Reshaping a nanobody against a PemK/MazF family toxin

The target is a bacterial toxin of the PemK/MazF family, from a type II toxin-antitoxin system: MITFNKGDVILIPFPFTDLSATKQRPAVIISSDQFNNNHKDIIVMAITSQVPSQIPEDEYLLSSADMKTSGLPRKSVIKLGKVVTMNQSLIIKKLGKIPNNTVTSILNQFNVSIVRHQPVP

The starting binder is a nanobody of 126 residues: QVQLVESGGGLVQAGDSLRLSCAASGRTSGTFIMAWFRQAPGKEREFVAAINWNYGLTYYADSVRGRFTISKDNAKNTVNLRMNSLKSEDTAIYYCAARVATPGDGGDYGYVKVYWGQGTQVTVSS

This is the structural model for those sequences.
Amino acid sequence: MITFNKGDVILIPFPFTDLSATKQRPAVIISSDQFNNNHKDIIVMAITSQVPSQIPEDEYLLSSADMKTSGLPRKSVIKLGKVVTMNQSLIIKKLGKIPNNTVTSILNQFNVSIVRHQPVP
Amino acid sequence: QVQLVESGGGLVQAGDSLRLSCAASGRTSGTFIMAWFRQAPGKEREFVAAINWNYGLTYYADSVRGRFTISKDNAKNTVNLRMNSLKSEDTAIYYCAARVATPGDGGDYGYVKVYWGQGTQVTVSS
């Protein structure tokens, strides 16, 4: 059984409902290993290389250390508001992985900035 | 750019087994999913089974789970559907589909395209 892990950076077909073609986009798995092993689906956040000049509170800029193991070819941000549940069979390939402490940080920022909308100190 | 040719369809009796094959040719290097769909007369095309080419993950519609098995042969670029315990409601045209990741340009990751075969008839008589 092939397993995908929390923090894995994967390439996925990003959803279009009415087109014969969809874009490929990187994403990071945020669902736990236990969840991933017990379900056909995983939960991911989208990644983009379109890095804004000022990073909004709903985006997380990957550090140099994060990038080293990620398999991403360009400086990138995680879009914390682009949370997608998807079937694991749709994964095109694994690109790499970001550190577990980075996953913890993005989930904390997701909770503070998006779920609760509390001012970030 | 990807051609899919199904084979193995036919007329069988309820309870019988069939094996469908789908041969992929052309520019197949980006194929990451191969799947079977079916369309019965007067109905919409429905999903049957899929296999992720790179990782071997399989997925089945509830109506066929436990009776059908999807498998792949990497050397021949084929996907097979073994259909056991066939029922009259399995009567349909069975279509092979492939999802193919294409290379990007510039800073883009590229696109996914879907290709379809022409279908093979499966008829299950009671």
């Amino acid at each position: 059984m092939i397993t995908f892990n929390k923090g894995d950076v994967i390439l996925i077909p990003f959803p279009f409902t009415d087109l014969s073609a969809t874009k490929q986009r990187p994403a990071v798995i945020i669902s736990s290993d236990q969840f991933n092993n017990n379900h056909k689906d995983i939960i991911v956040m989208a990644i983009t290389s379109q890095v804004p000049s000022q990073i909004p509170e709903d985006e997380y800029l990957l550090s140099s250390a994060d990038m080293k193991t990620s398999g991403l070819p360009r400086k990138s941000v995680i879009k914390l508001g682009k949370v997608v549940t998807m079937n694991q069979s749709l994964i095109i390939k694994k690109l790499g992985k970001i550190p577990n402490n980075t996953v913890t940080s993005i989930l904390n920022q997701f909770n503070v900035s998006i779920v609760r909308h509390q001012p970030v100190p | 750019q990807v051609q899919l040719v199904e084979s193995g369809g036919g007329l069988v009796q309820a309870g019988d087994s069939l094996r469908l094959s789908c041969a992929a040719s052309g520019r197949t290097s980006g194929t990451f999913i191969m799947a079977w769909f079916r369309q019965a007369p007067g109905k919409e095309r429905e999903f049957v089974a899929a296999i992720n080419w790179n990782y071997g993950l399989t997925y089945y519609a509830d109506s066929v789970r436990g009776r059908f098995t999807i498998s792949k042969d990497n050397a021949k670029n084929t996907v097979n559907l073994r259909m056991n315990s066939l029922k009259s409601e399995d009567t349909a045209i069975y279509y092979c589909a492939a999802r193919v990741a294409t290379p990007g340009d510039g800073g883009d990751y590229g696109y996914v395209k879907v290709y379809w075969g022409q279908g093979t008839q499966v008829t299950v008589s009671s």

Residues are numbered sequentially along each chain, with no antibody numbering scheme. All structures and binding effects here are computed, not measured, and may be mistaken.

The site has two main parts. The binder's CDR1 and CDR2 loops meet a short helix and the start of a strand, target Q88 to K94, along with nearby I2 and F4. The long CDR3 loop runs beside the target strand from T22 to P26 and also reaches L11, P13 and P73. Each candidate is made from the best design so far, called the parent sequence, and is compared with it.

1. The first substitution is G to D at position 106, in CDR3, where the glycine only grazes target R74. Given this change, the binder is predicted to bind the target no differently. The aspartate makes no lasting contact, so its negative charge seems to go unused despite the arginine nearby. The parent sequence stays.

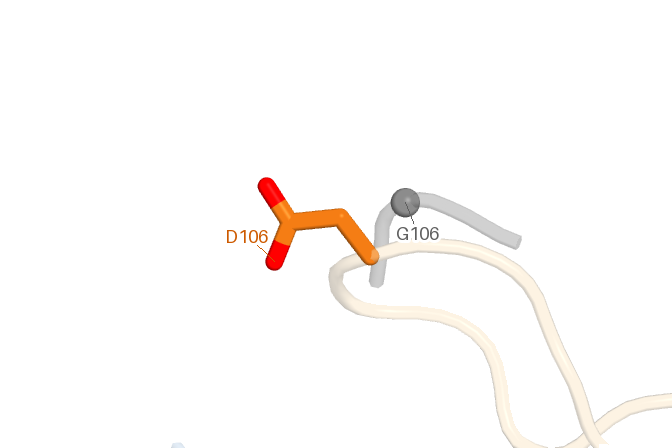
G to D at binder position 106, with no target residue near enough to draw; close-ups show the old side chain in gray, the new one in orange and target residues in blue. In every panel, a dashed line is a polar contact in that particular model; a bond that most other predictions lack is treated as absent in the text.

2. This candidate pairs G to S at position 106 with G to D at position 110. Binder G106 brushes target R74, while G110 forms a backbone-to-backbone hydrogen bond with target Q24. The prediction is a much worse binder, and no reliable pose emerges. Since position 106 has already accepted a side chain, suspicion falls on 110, where glycine may allow a close approach or a backbone shape that aspartate cannot. Neither substitution is kept.

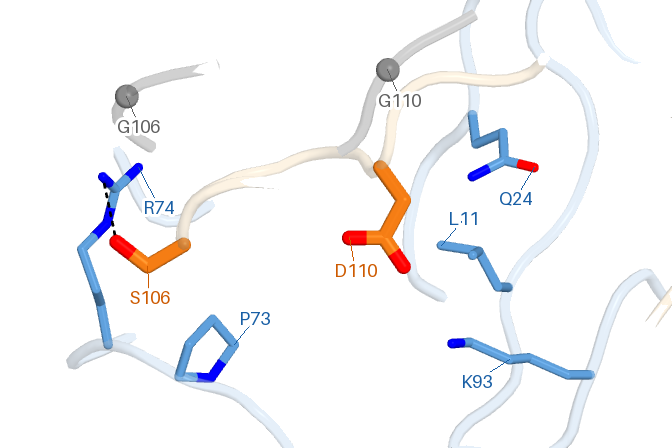
G to D at position 110 and G to S at position 106, with target L11, Q24, P73, R74 and K93.

3. Next come N to T at position 52, in CDR2, and G to S at position 107, in CDR3. Binder N52 rests against target S89 and hydrogen bonds to the backbone of S89 and I91, whereas G107 hardly touches R74. The binder bearing both is predicted to underperform the parent sequence, and its placement is uncertain. Threonine is shorter than asparagine and lacks the amide, so it may fail to reach those backbone groups, though the serine could also contribute. Both are dropped.

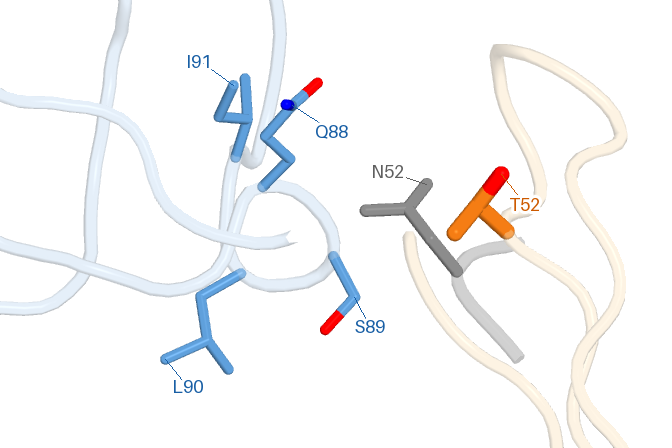
N to T at position 52, with target Q88, S89, L90 and I91.

4. Here I to L at position 33, in CDR1, accompanies V to P at position 112, in CDR3. Binder I33 leans on target L90, and V112 lies against P13 while pairing its backbone with that of T22. This variant is expected to engage the target less strongly than the parent sequence, which stays. There is no dependable pose to inspect. Proline is the likelier cause, because it has no backbone NH to donate and fits poorly into strand-like pairing.

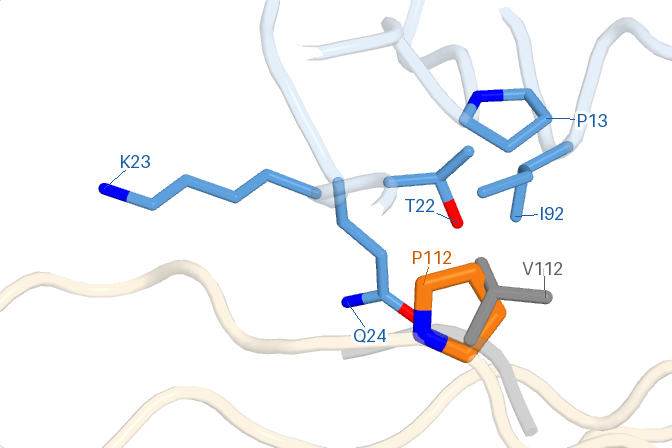
V to P at position 112, with target P13, T22, K23, Q24 and I92.

5. Both substitutions fall in CDR2: N to D at position 52 and Y to W at position 55. Binder N52 bonds to the backbone of target S89 and I91, and Y55 sits against I2, F4 and K93 while hydrogen bonding to the backbone of K94. The result is predicted to be a far looser binder, with no settled position on the target, and is discarded. Aspartate cannot donate hydrogen bonds as asparagine does, and tryptophan adds bulk while giving up the tyrosine hydroxyl. Either could be responsible.

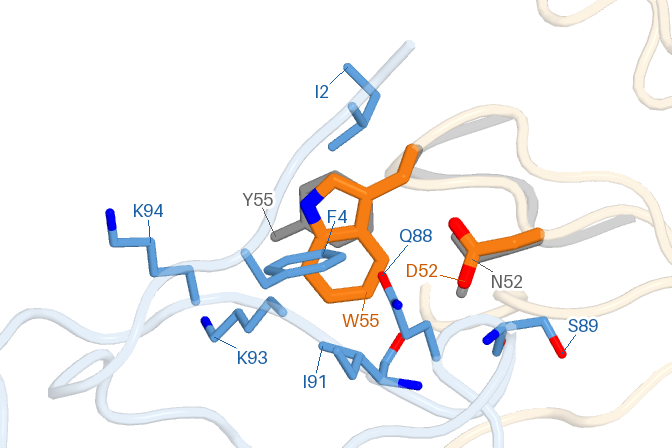
Y to W at position 55 and N to D at position 52, overlaid on the parent's pose, with target I2, F4, Q88, S89, I91, K93 and K94.

6. This candidate makes G to Q at position 106 and G to T at position 110, replacing the glycine that skims target R74 and the one that pairs with the Q24 backbone. With these changes, the binder is predicted to bind much worse, and they are not kept. Again the complex cannot be placed with confidence. A branched, neutral side chain at 110 accompanies a large loss just as an acidic one does, which suggests a need for glycine, although 110 has not been changed alone.

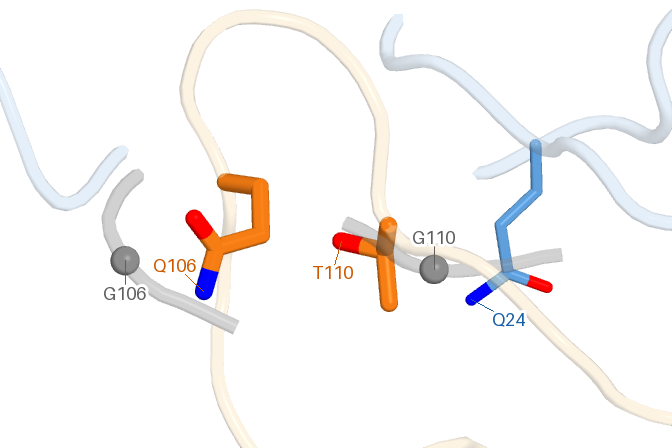
G to T at position 110 and G to Q at position 106, with target Q24.

7. The substitutions are F to Y at position 32, in CDR1, and L to P at position 57, in CDR2. Binder F32 touches target L90 and I92, and L57 lies against Q88 and S89. The computed verdict is a worse binder, without a trustworthy pose, so the parent sequence stands. Tyrosine only adds a hydroxyl, whereas proline shortens the side chain and constrains the backbone near N52 and Y55. That makes proline the more plausible cause, but the pair cannot be separated here.

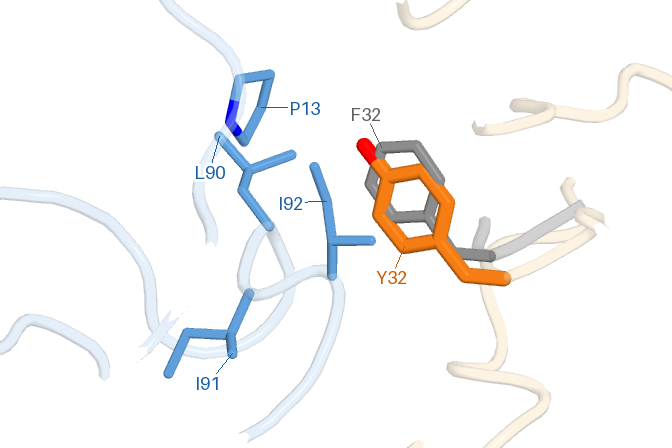
F to Y at position 32, with target P13, L90, I91 and I92.

8. A single substitution, R to H at position 99, alters a CDR3 residue that makes only glancing contact with target P13, T22 and L90. The binder bearing it is predicted to outperform the parent sequence. The histidine has no steady target contact, so the contacts do not explain the gain. One possibility is that a long, charged side chain is awkward beside this largely nonpolar patch. This candidate becomes the parent sequence.

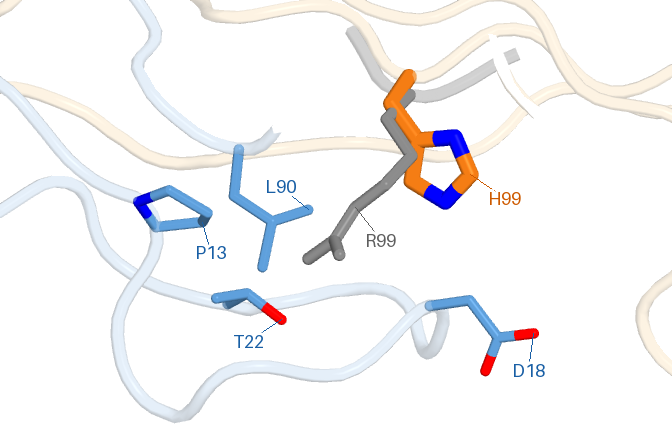
R to H at position 99, with target P13, D18, T22 and L90.

9. Now Y to A at position 55 is combined with A to Q at position 101, in CDR3. Binder Y55 contacts target I2, F4, K93 and the K94 backbone, and A101 sits against I92. The variant is expected to engage the target far less strongly, and is set aside. Its binding mode is unresolved. Alanine removes both the ring and the hydroxyl at 55, while glutamine puts a longer polar group next to a hydrophobic residue, so both may cost something.

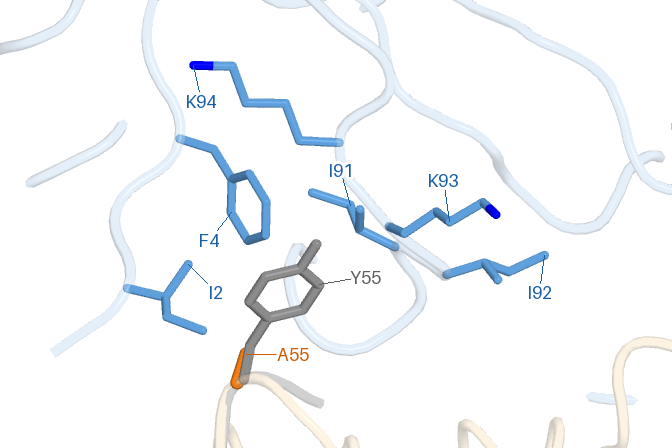
Y to A at position 55, with target I2, F4, I91, I92, K93 and K94.

10. The substitution is T to G at position 102, a CDR3 residue whose backbone hydrogen bonds to target Q24. The resulting binder is predicted to be about as tight as the parent sequence. Glycine makes the same bond, which suggests that the threonine side chain adds little. The parent sequence keeps T102.

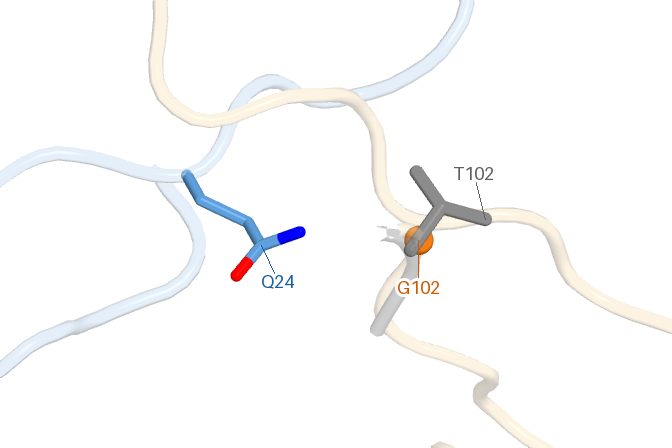
T to G at position 102, with target Q24.

11. This candidate carries V to I at position 112. In the current parent, the valine touches target P13 and T22 and pairs with the T22 backbone. Given isoleucine, the binder is predicted to bind better. The old contacts survive and the side chain now reaches K23 and Q24, while binder I33, F47 and H99 come to rest against target L19. Isoleucine keeps valine's strand-friendly branching and backbone NH, and its extra carbon probably fills spare room. The substitution is carried forward.

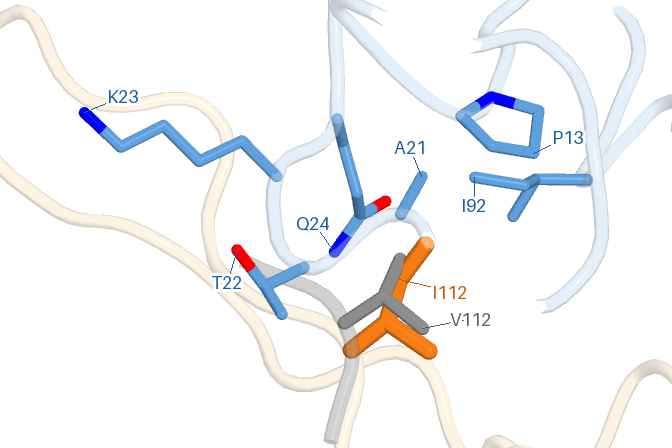
V to I at position 112, with target P13, A21, T22, K23, Q24 and I92.

12. G to D at position 106 returns on the updated parent, where the glycine backbone now hydrogen bonds to target R74. The prediction is a neutral change. This time the aspartate forms a salt bridge with R74, but it replaces an existing bond, and an exposed charge pair may gain little over contact with water. The glycine stays.

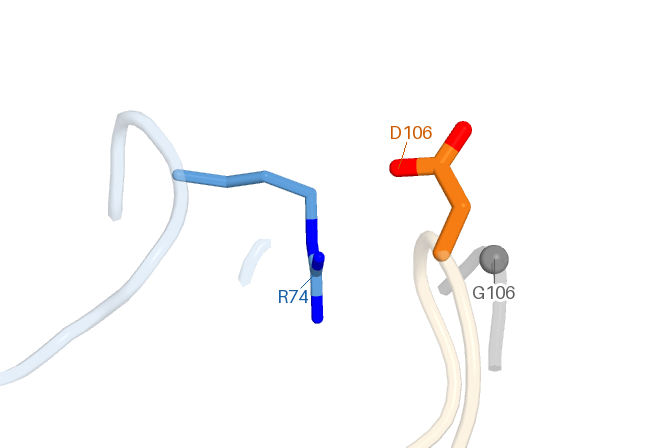
G to D at position 106, with target R74.

13. Here I to L at position 33 is joined by Y to G at position 111, in CDR3. Binder I33 touches target L19 and L90, and Y111 lies against K23 while its backbone bonds to Q24. The binder bearing both is predicted to outperform the parent sequence, and takes its place. L33 keeps only the L90 contact, and G111 keeps only the backbone bond. With side-chain contacts lost, the gain has no obvious source, and neither substitution can claim it from this result. Leucine's presence here does strengthen the case against proline in candidate 4.

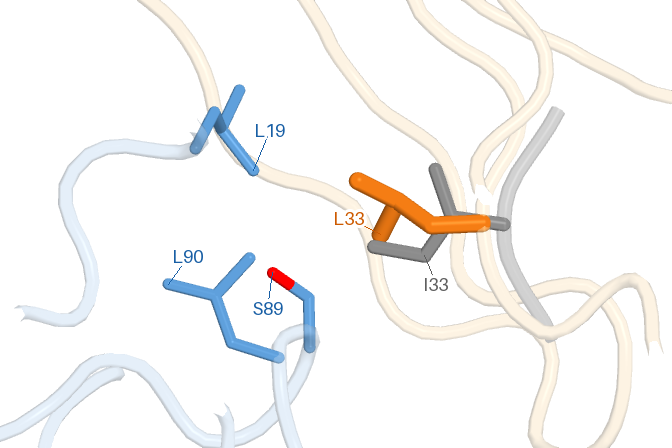
I to L at position 33, with target L19, S89 and L90.

14. The next pair is F to Y at position 32 and G to L at position 111. Binder F32 now contacts target I92, and G111 offers its backbone to Q24. This variant is expected to engage the target about as strongly as the parent sequence, which is retained. Y32 and L111 reproduce those same contacts. Unless opposing effects cancel, position 32 accepts a hydroxyl and position 111 does not strictly need glycine.

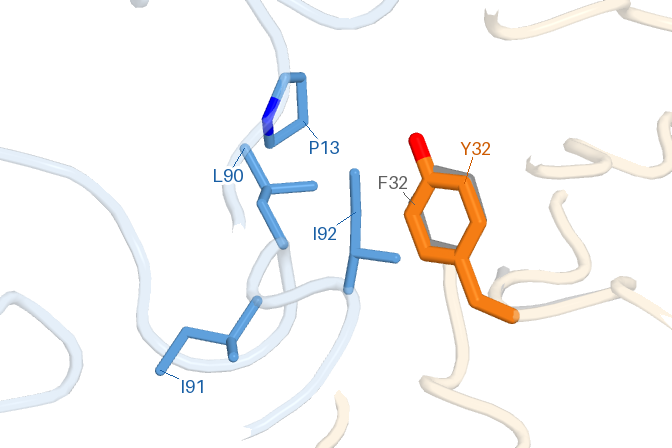
F to Y at position 32, with target P13, L90, I91 and I92.

15. G to Y at position 111 restores the original residue on its own, in place of the glycine whose backbone bonds to target Q24. The result is predicted to be a looser binder, so glycine stays. The Q24 bond remains, but binder H99 loses target L19 and I112 loses K23. Since leucine seems tolerated, the rigid aromatic ring may be what unsettles the neighboring packing. Removing it probably accounts for at least part of the gain in candidate 13.

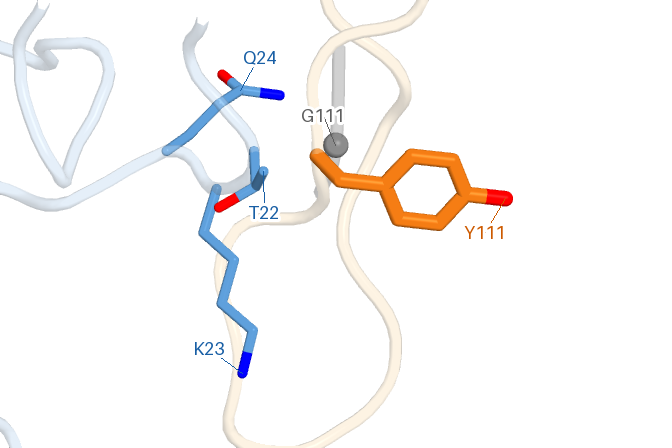
G to Y at position 111, with target T22, K23 and Q24.

16. The substitution is Y to Q at position 109, in CDR3. The tyrosine nestles among target L11, Q24, P26 and P73, and its backbone bonds to Q24. Given glutamine, the binder is predicted to bind worse. Q109 only skims R25 and R74, while binder D105 gains a salt bridge with R74 and D108 a hydrogen bond to the backbone of target S49. These polar additions apparently cannot replace a ring seated against leucine and proline. The tyrosine is kept.

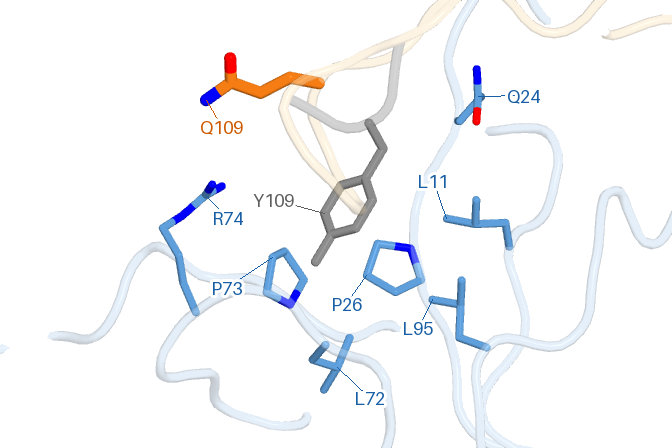
Y to Q at position 109, with target L11, Q24, P26, L72, P73, R74 and L95.

17. This candidate has A to D at position 101, where the alanine lightly touches target Q24 and I92. The computed verdict is a much worse binder, and it is dropped. The aspartate hydrogen bonds to Q24, presses on I92 and forms a salt bridge with K93, and binder H99 gains a bond to the L19 backbone. However, binder T102 and G110 lose their backbone bonds to Q24. The larger polar side chain probably disrupts how CDR3 lies along the strand, and glutamine may do likewise in candidate 9.

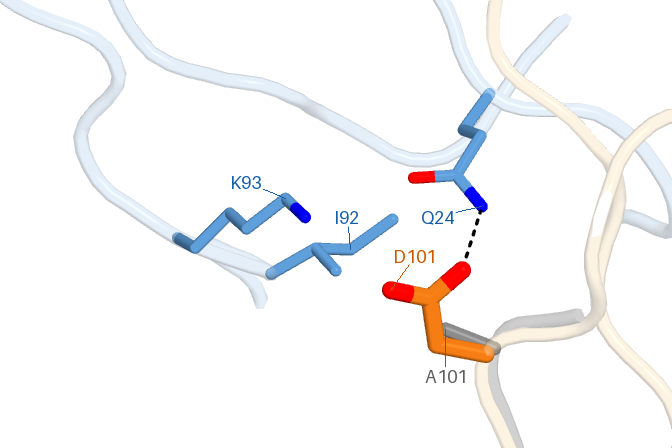
A to D at position 101, with target Q24, I92 and K93.

18. Y to N at position 59 changes a CDR2 residue that, in this parent, rests on target N87 and L90. The binder bearing it is predicted to perform like the parent sequence. The asparagine touches and hydrogen bonds to N87 but leaves L90, while binder F37 and F47 lose L19 and I112 loses K23. The new bond may offset the lost packing. The parent sequence is unchanged.

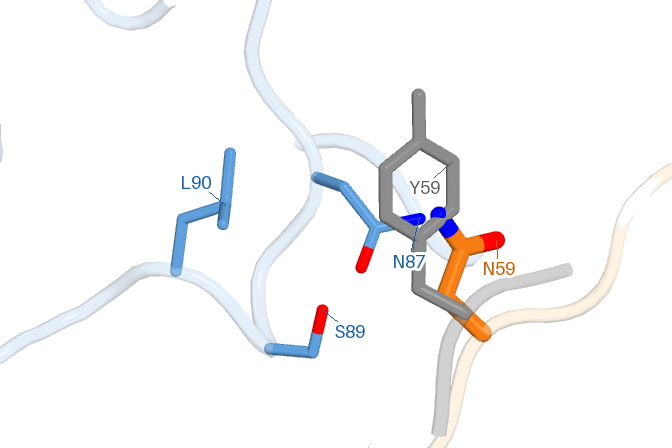
Y to N at position 59, with target N87, S89 and L90.

The best design overall is candidate 13, which carries I to L at position 33, R to H at position 99, Y to G at position 111 and V to I at position 112. It is predicted to bind far better than the starting nanobody, with a confidently modelled interface.

Its sequence is: QVQLVESGGGLVQAGDSLRLSCAASGRTSGTFLMAWFRQAPGKEREFVAAINWNYGLTYYADSVRGRFTISKDNAKNTVNLRMNSLKSEDTAIYYCAAHVATPGDGGDYGGIKVYWGQGTQVTVSS

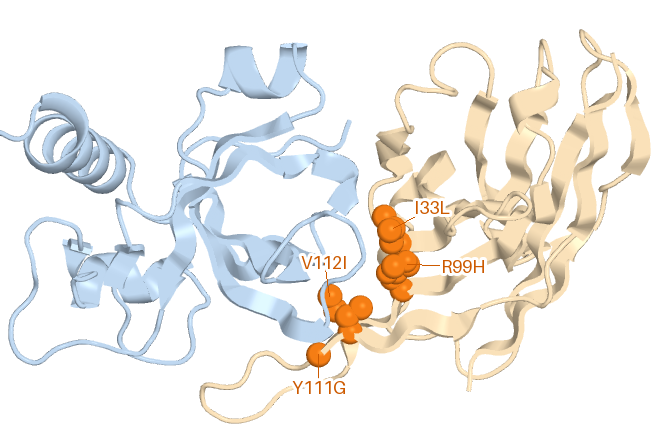
The final complex, with the target in pale blue, the binder in pale orange and the side chains that differ from the start as orange spheres.

For this target, the predictions favor a CDR3 whose backbone lies closely along T22 to Q24, bonding through binder positions 102 and 109 to 112. Around that backbone they favor an aromatic ring at 109 against target L11, P26 and P73, isoleucine at 112 against P13, a small alanine at 101 and histidine over arginine at 99. Glycine looks safest at 110 and is preferred to tyrosine at 111.

On the other side of the site, they favor keeping binder N52 and Y55, which bond to the target backbone between S89 and K94, though the evidence comes from paired substitutions. Hydrophobic side chains at 32, 33 and 57 cover target I92, L90 and F4, and framework F37 and F47 meet L19. Position 106 and the side chains at 59 and 102 appear more forgiving.

The changes to avoid, on these predictions, are an acid at 101, loss of the ring at 109, a return to tyrosine at 111 and, less certainly, a side chain at 110 or proline at 57 or 112. None of the added salt bridges comes with a predicted gain, so the better bet is to preserve the backbone bonds to Q24 and refine the packing around them.